Side-chain changes in a minibinder against a coral MANF homolog

Our target is the mesencephalic astrocyte-derived neurotrophic factor (MANF) homolog from Astrocoeniina.

Here is the target's sequence: MWLFIVLSLNALLSGYVFPGEAALQEGDCEVCIKFLTNFASKLTSKEMSDPGTIQEKLKDACAKAKKKENRFCYYIGGTSDAATGMLGEITKPMSYHKPPEKICERLKTRDSQICELQYDKQIDLKNVDLKKLRVKQLKKILSDWDEECVGCLEKSDFIRRVEQLKTEHSEL

And here is the starting minibinder: SLRALYIKQLRKLRRRYARFKARVRRFKRAVKKSGGADSPPNQEEAEWLKRLAKRQRRLIAATLRKVRASQ

In silico complex, binder last:
């Protein structure tokens, strides 16, 4: 009688899905998400099935990482000079095919510095006039690509080098 | 034993800090070669390295205290 009313109310309430932890803010974990997405895309299905293999490959990727990606690698323990490590928090969920966004969301709860990392402001190289950039900005584009400008003395040398490399490097 | 675990951890942290100091030396050489000590990107990197050095020294000090407390 009244017991059925209480049971019906409980059954209705059991249909609600409680929201999990707050979702990532727009722009949060930019470096984490991009690095892990690119890293995971290079693994074969066999490599993805084993957290130990993922970990070895991740350490190899981190050894080559530059700039903000090298900082990300330091925070997660992917470098030989890192004080602490949390590689298992990446490799295990990645082997379950957890998307990078969710992996990075969890890493944020471990160390907020991981998700505070952002790439520098990206320039739309298809639409930018390189002549309007300063030499410092041109050097930064090359540095972000991990490229050198051998024998560059004048601004025109840096412009030529950036133009030469544009097709090999993704814009935003 | 707990003391043995802390000693092993302390040795690991000291080895990692020595490698970290090598990173700092490489950065300082690169800045000297380029002459760009005052550039904003190099100043930001130097500040980042200083924060990490302090963090690693604090972890070493805390671990050493645990070793001493476990005698």
């Amino acid at each position: 009688m009244w017991l059925f009313i209480v049971l019906s109310l409980n059954a209705l309430l059991s249909g609600y899905v409680f929201p999990g932890e707050a979702a990532l803010q727009e722009g949060d974990c930019e470096v984490c998400i991009k690095f892990l997405t690119n890293f995971a895309s290079k693994l074969t299905s066999k490599e993805m099935s084993d957290p130990g293999t993922i970990q070895e490959k991740l350490k190899d990727a981190c050894a080559k990482a530059k700039k903000k990606e090298n900082r990300f690698c330091y925070y997660i323990g992917g470098t030989s000079d890192a004080a602490t490590g949390m590689l298992g928090e990446i490799t295990k969920p990645m082997s379950y095919h957890k998307p990078p966004e969710k992996i990075c969301e969890r890493l944020k709860t471990r160390d907020s510095q991981i998700c505070e990392l952002q790439y520098d402001k990206q320039i739309d190289l298809k639409n930018v006039d390189l002549k309007k950039l300063r030499v410092k900005q041109l050097k930064k584009i090359l540095s972000d690509w991990d490229e050198e400008c051998v024998g560059c003395l004048e601004k025109s040398d840096f412009i030529r080098r950036v133009e030469q490399l544009k097709t090999e490097h993704s814009e935003l | 034993s707990l003391r043995a675990l802390y000693i092993k951890q302390l040795r690991k942290l000291r080895r990692r800090y020595a490698r970290f100091k090598a990173r700092v030396r490489r950065f300082k050489r690169a800045v000297k070669k380029s002459g760009g000590a005052d550039s904003p990107p190099n100043q930001e990197e130097a500040e980042w390295l200083k924060r990490l050095a302090k963090r690693q020294r604090r972890l070493i000090a805390a671990t050493l205290r645990k070793v001493r407390a476990s005698q």

Every structure and every change in binding I describe is computed, and none has been measured.

My guess, going by the prediction, is that E44->L in the binder greatly weakens binding compared with the starting design, our reference. E44 sits on the binder's second helix and forms a salt bridge with the target's R71. Leucine has no charge to offer that arginine, which may be why the variant cannot be placed reliably on the target.

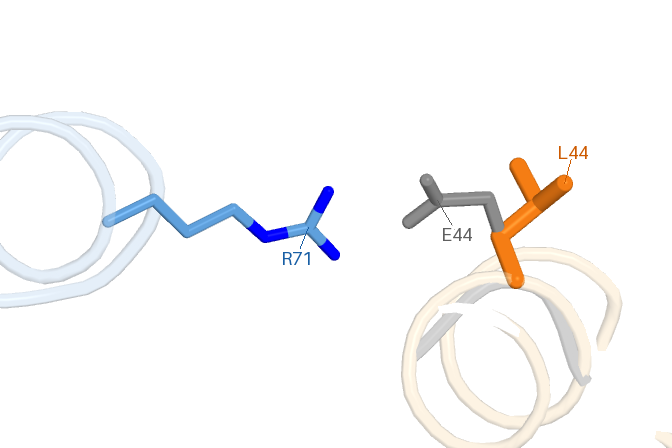
E44->L beside target R71, overlaid on the reference pose, with the old side chain gray, the new one orange and target residues blue. These views use one predicted model apiece and draw its polar contacts as dashes; the text follows the consensus of the predictions, so the two can differ.

As a result of E45->A, one position along, much of the predicted affinity is lost. The binder's E45 also pairs with target R71, so two carboxylates share one arginine. Alanine removes both charge and reach, and no convincing complex emerges. Apparently the neighbouring glutamate is not enough on its own.

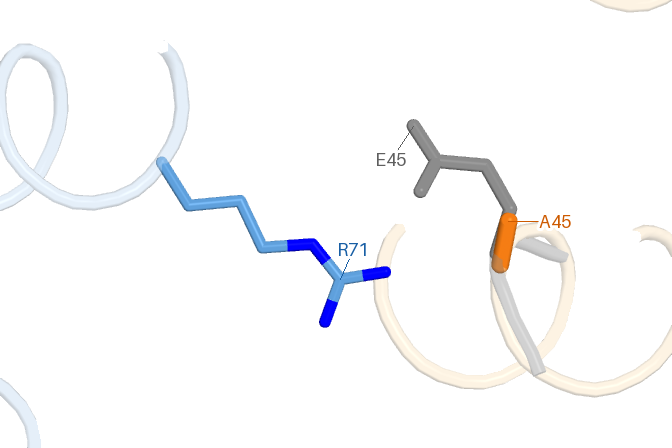
E45->A and target R71, with the variant laid onto the reference pose.

For the binder in complex with the target, W48->S is predicted to reduce affinity sharply. W48, a turn further along the second helix, lies against target R71 and hydrogen bonds to target Y75. Tryptophan suits such a spot because it combines a broad aromatic face with a hydrogen-bond donor. Serine is probably too small for either job, and the binder's position becomes uncertain.

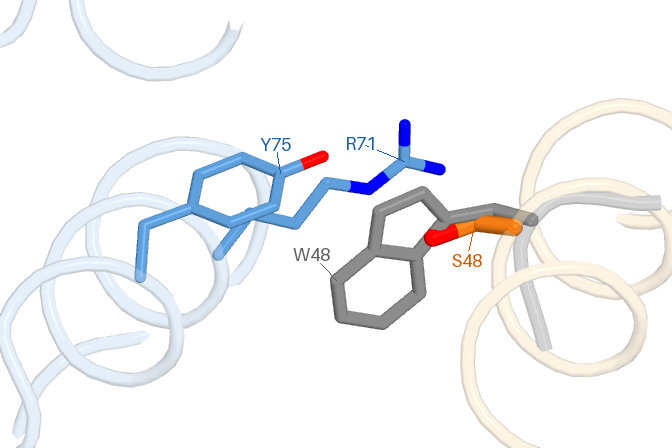
W48->S with target R71 and Y75, shown in the reference pose.

The outcome of Q56->Y for engagement of the target is a large predicted loss. Q56, also on the binder's second helix, hydrogen bonds to target Y74 and to the backbone of target D81, while resting against target A83. With tyrosine there is no dependable arrangement to inspect. I suspect its rigid ring cannot put a polar group where the flexible glutamine does.

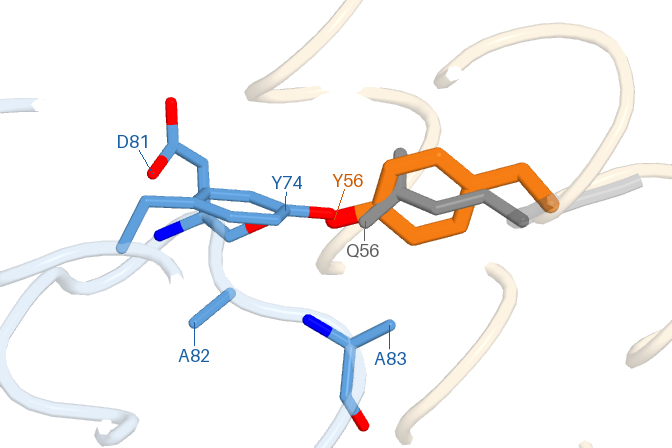
Q56->Y superimposed on the reference pose, among target Y74, D81, A82 and A83.

For W48->D, the model expects binding to fall steeply. You might think an acid would do well here, since the binder's tryptophan touches the positively charged target R71. But the variant finds no clear binding mode. A negative charge seems no substitute for the ring's packing and its hydrogen bond to target Y75.

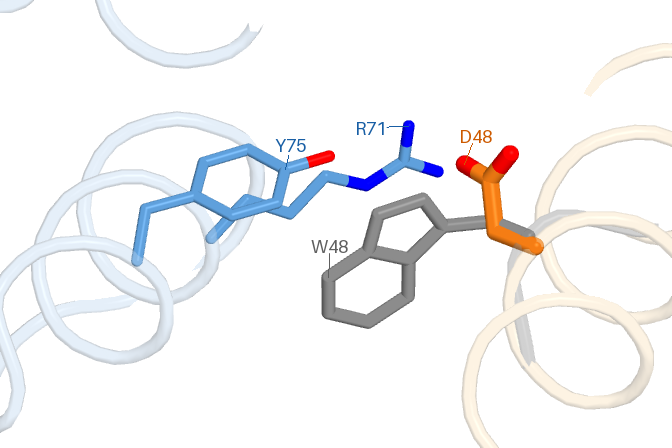
W48->D near target R71 and Y75, overlaid on the reference pose.

My reading of the prediction for E45->H is that it weakens binding severely. Histidine is polar and larger than the alanine we saw here, but it is mostly uncharged and cannot reproduce the salt bridge to target R71. The complex is again poorly defined, which suggests that binder position 45 needs the charge itself.

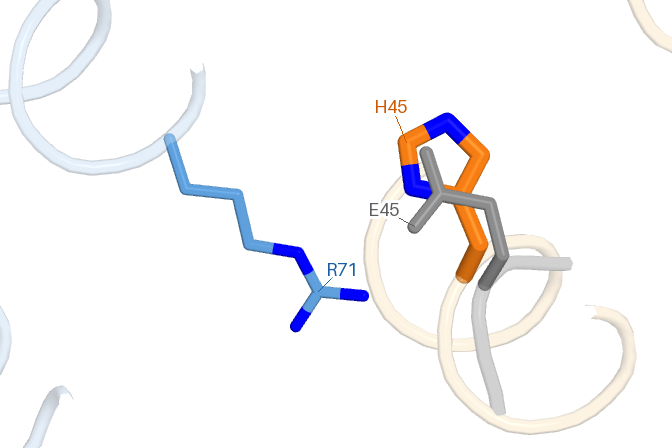
E45->H beside target R71, placed in the reference pose.

As a result of L52->K, computed affinity drops a long way. L52, on the binder's second helix, makes a nonpolar contact with target Y74. Lysine brings a charged tip that is costly to shield from water, and that could explain why the model cannot settle on a placement.

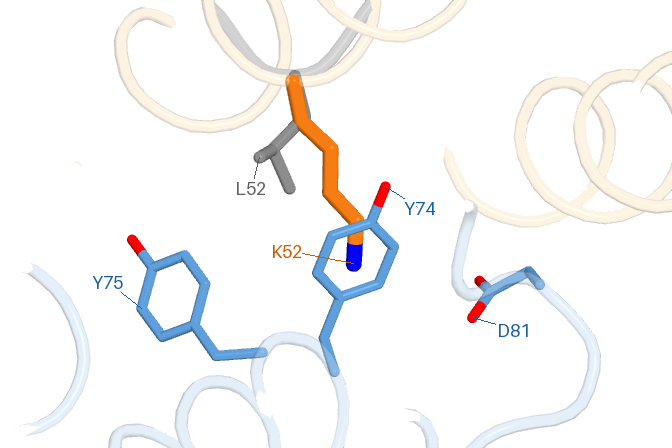
L52->K with target Y74, Y75 and D81, laid onto the reference pose.

In the modelled complex, Q56->I is a strongly affinity-reducing mutation. Isoleucine's side chain cannot make the hydrogen bonds that the binder's glutamine forms with target Y74 and the backbone of target D81. No trustworthy structure results, so I can only infer that nonpolar bulk is insufficient here. The starting design is still our reference.

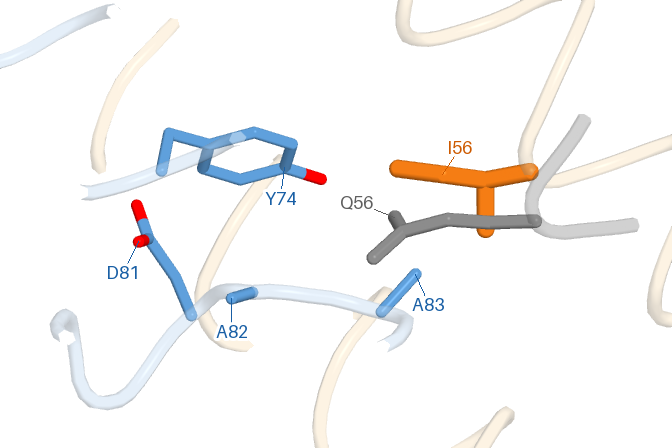
Q56->I among target Y74, D81, A82 and A83.

The outcome of P41->E is a large improvement in predicted engagement. P41 sits near the beginning of the binder's second helix and only grazes target K136. Glutamate reaches that lysine and forms a salt bridge, so the gain plausibly comes from turning a marginal contact into a charge pair. We carry E41 forward, and this variant becomes the reference.

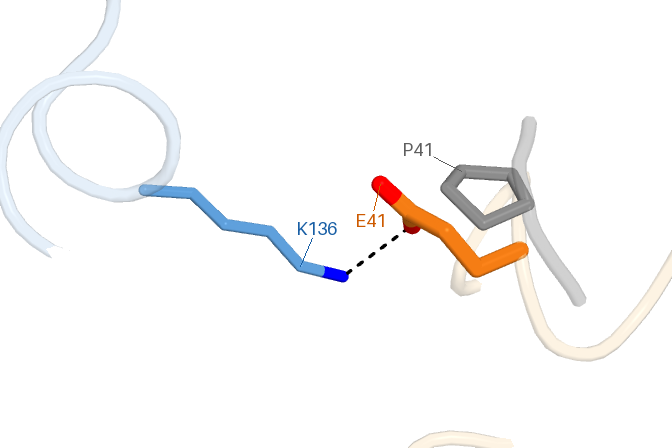
P41->E next to target K136.

For Q56->R, the model expects binding to hold about level. Arginine keeps the hydrogen bonds to target Y74 and the target D81 backbone, along with the contact to target A83. Like glutamine, it has hydrogen-bond donors on a flexible chain, which may be what tyrosine and isoleucine lack. Elsewhere, though, binder L13 loses its contact with target A83, and binder R16 no longer packs against target A82. With no net advantage, the reference keeps Q56.

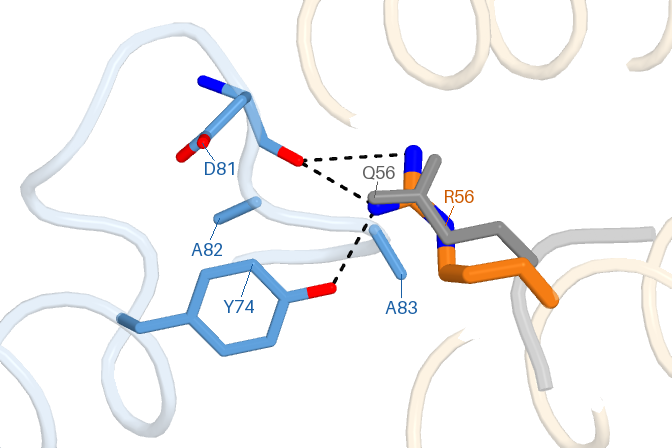
Q56->R with target Y74, D81, A82 and A83.

My guess from the modelling is that L13->W weakens binding. L13 is on the binder's first helix and touches target A83, and tryptophan touches the same residue. The larger ring may fit less comfortably, but the contacts themselves do not explain the loss. We keep leucine.

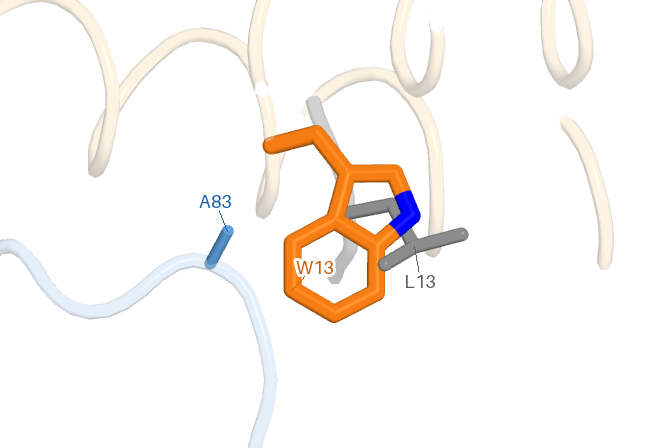
L13->W against target A83.

As a result of W48->E, a great deal of predicted affinity is lost. In the current reference, the binder's W48 lies against target R71 and Y74 and hydrogen bonds to target Y75. Glutamate reaches further than aspartate, yet it too leaves the binder without a credible placement. The missing aromatic surface is the likely reason.

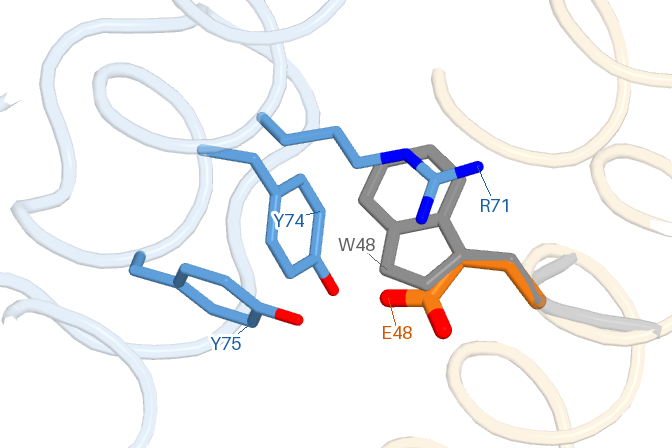
W48->E in the reference pose, with target R71, Y74 and Y75.

For the binder on its target, E44->Y is computed to cut affinity drastically. Tyrosine can in principle stack against an arginine, but here it replaces a salt bridge to target R71, and no well-defined complex is found. Taken with leucine, this suggests that binder position 44 needs a negative charge.

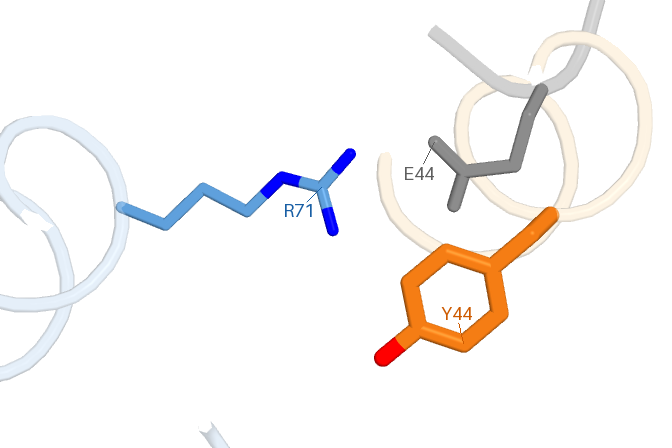
E44->Y beside target R71.

The outcome of E44->D for engagement of the target is a predicted improvement. Aspartate keeps the salt bridge to target R71 with a side chain that is one carbon shorter. The partner is unchanged, so the cause is not obvious, although a shorter chain may give up less freedom on pairing. D44 joins E41 in the reference.

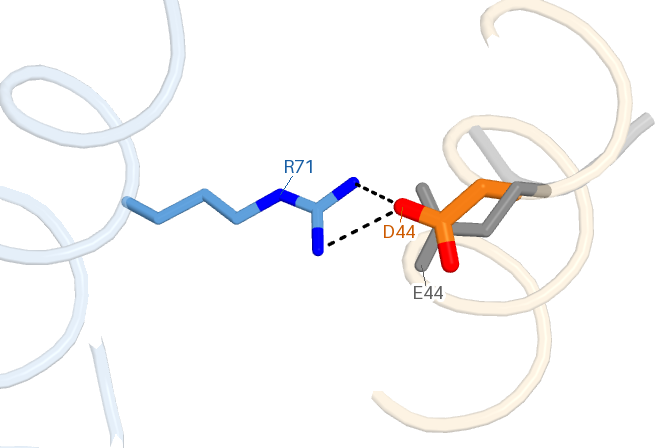
E44->D beside target R71.

For R19->Y, the model expects binding to fall sharply. R19, on the binder's first helix, hydrogen bonds to the backbone of target S80 and lies along S80 and D81 in a target loop. A long, positive side chain seems well matched to that acidic stretch. Tyrosine is stiffer and neutral, and with it the binder's location is in doubt.

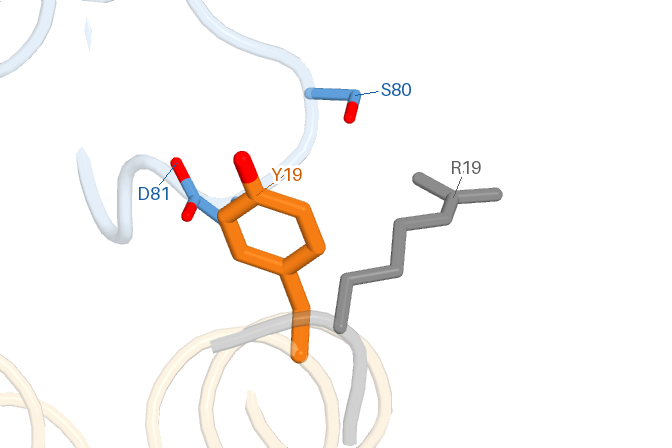
R19->Y with target S80 and D81, overlaid on the reference pose.

My expectation from the calculation is that L52->M strengthens binding. Methionine rests against target Y74, just as the binder's leucine does, so the contacts alone do not account for the gain. Unlike lysine it stays uncharged, and its unbranched, sulfur-containing chain may mould better to an aromatic ring. M52 enters the reference alongside E41 and D44.

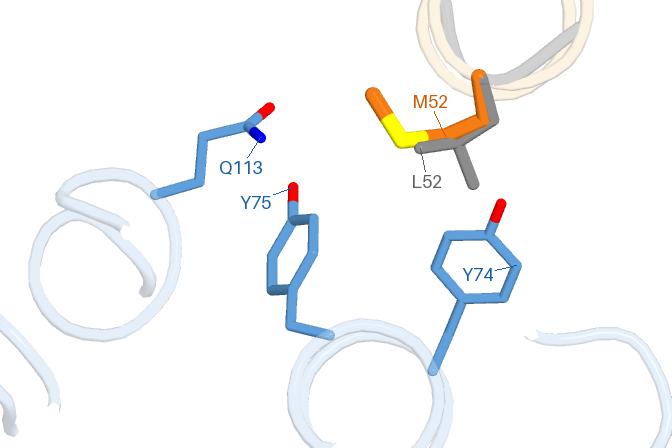
L52->M with target Y74, Y75 and Q113, the previous binder laid onto the new pose.

As a result of W48->Q, modelled affinity falls far below the reference. The binder's tryptophan now nestles against target R71, Y74 and Y75, still hydrogen bonding to the last of these. Glutamine can also donate a hydrogen bond, but it yields no reliable complex. As with serine and the two acids, polarity appears unable to replace the ring.

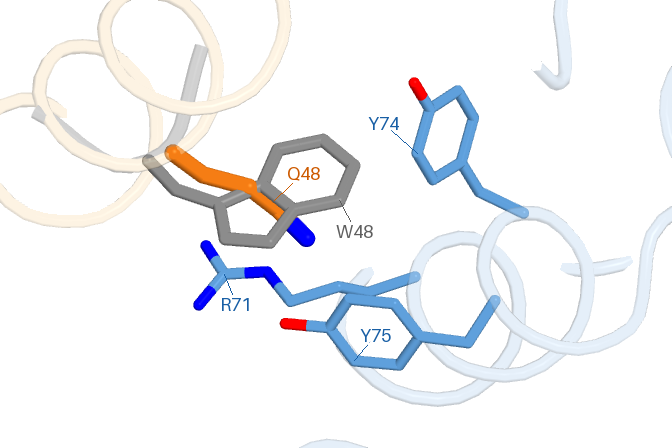
W48->Q among target R71, Y74 and Y75, shown in the reference pose.

For the binder in complex with the target, R23->A is predicted to be strongly affinity-reducing. R23, on the first helix, hydrogen bonds to target N70 and forms a salt bridge with target D81. Alanine makes neither interaction and only brushes that aspartate. Binder R16 picks up a contact with target A83, but this apparently does not compensate, and we keep R23.

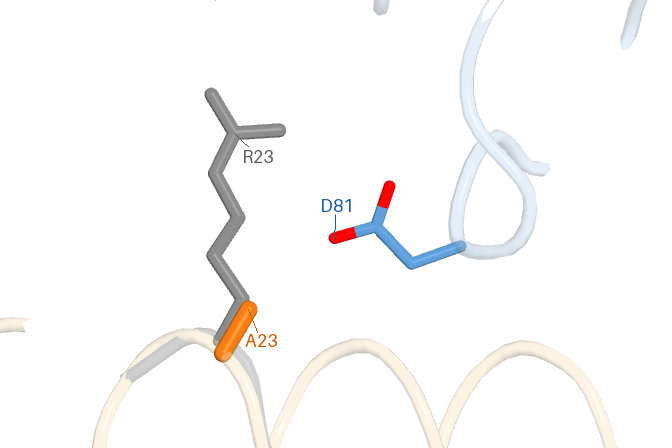
R23->A near target D81, with the previous binder laid onto the new pose.

The best design overall therefore carries P41->E, E44->D and L52->M. It is predicted to bind far better than the starting design, and its interface is modelled with confidence.

Here is its sequence: SLRALYIKQLRKLRRRYARFKARVRRFKRAVKKSGGADSPENQDEAEWLKRMAKRQRRLIAATLRKVRASQ

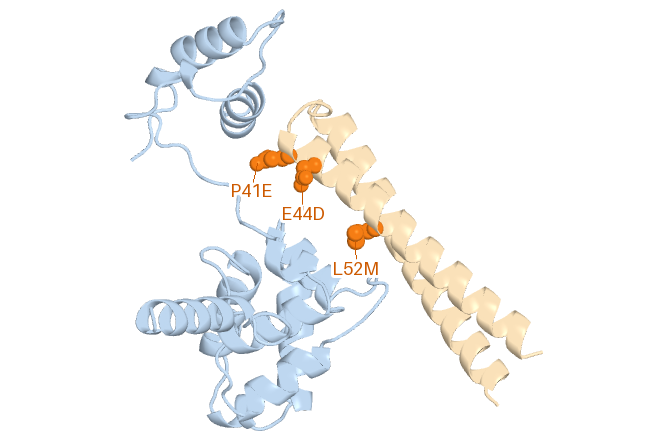
The whole final complex, with the target pale blue, the binder pale orange and the side chains from P41->E, E44->D and L52->M as orange spheres.

So what does this target want from a binder? Around target R71, the predictions favor acids at binder positions 44 and 45, with aspartate preferred at 44 and glutamate retained at 45. They favor tryptophan at 48, spanning that arginine and target Y74 and Y75, and a nonpolar residue at 52 against target Y74, with methionine ahead of leucine. They also favor glutamate over proline at 41, though I would be careful about why. In the final complex its salt bridge is no longer seen: binder P40 touches target K136, while binder E41 lies near the like-charged target D120.

Along the target loop from T79 to A83, the predictions favor flexible hydrogen-bond donors, meaning arginine at binder positions 19 and 23, and glutamine or arginine at 56. Binder R16 also bonds to that loop's backbone, binder F20 lies against target Y74 and D81, and binder R55 pairs with target D111, but no variant tests those positions.

As for what to avoid in the binder, the predictions argue against removing the charge at 19, 23, 44 or 45, trading the ring at 48 for a smaller polar side chain, or putting lysine at 52. They also disfavor tyrosine or isoleucine at 56 and, less severely, tryptophan at 13.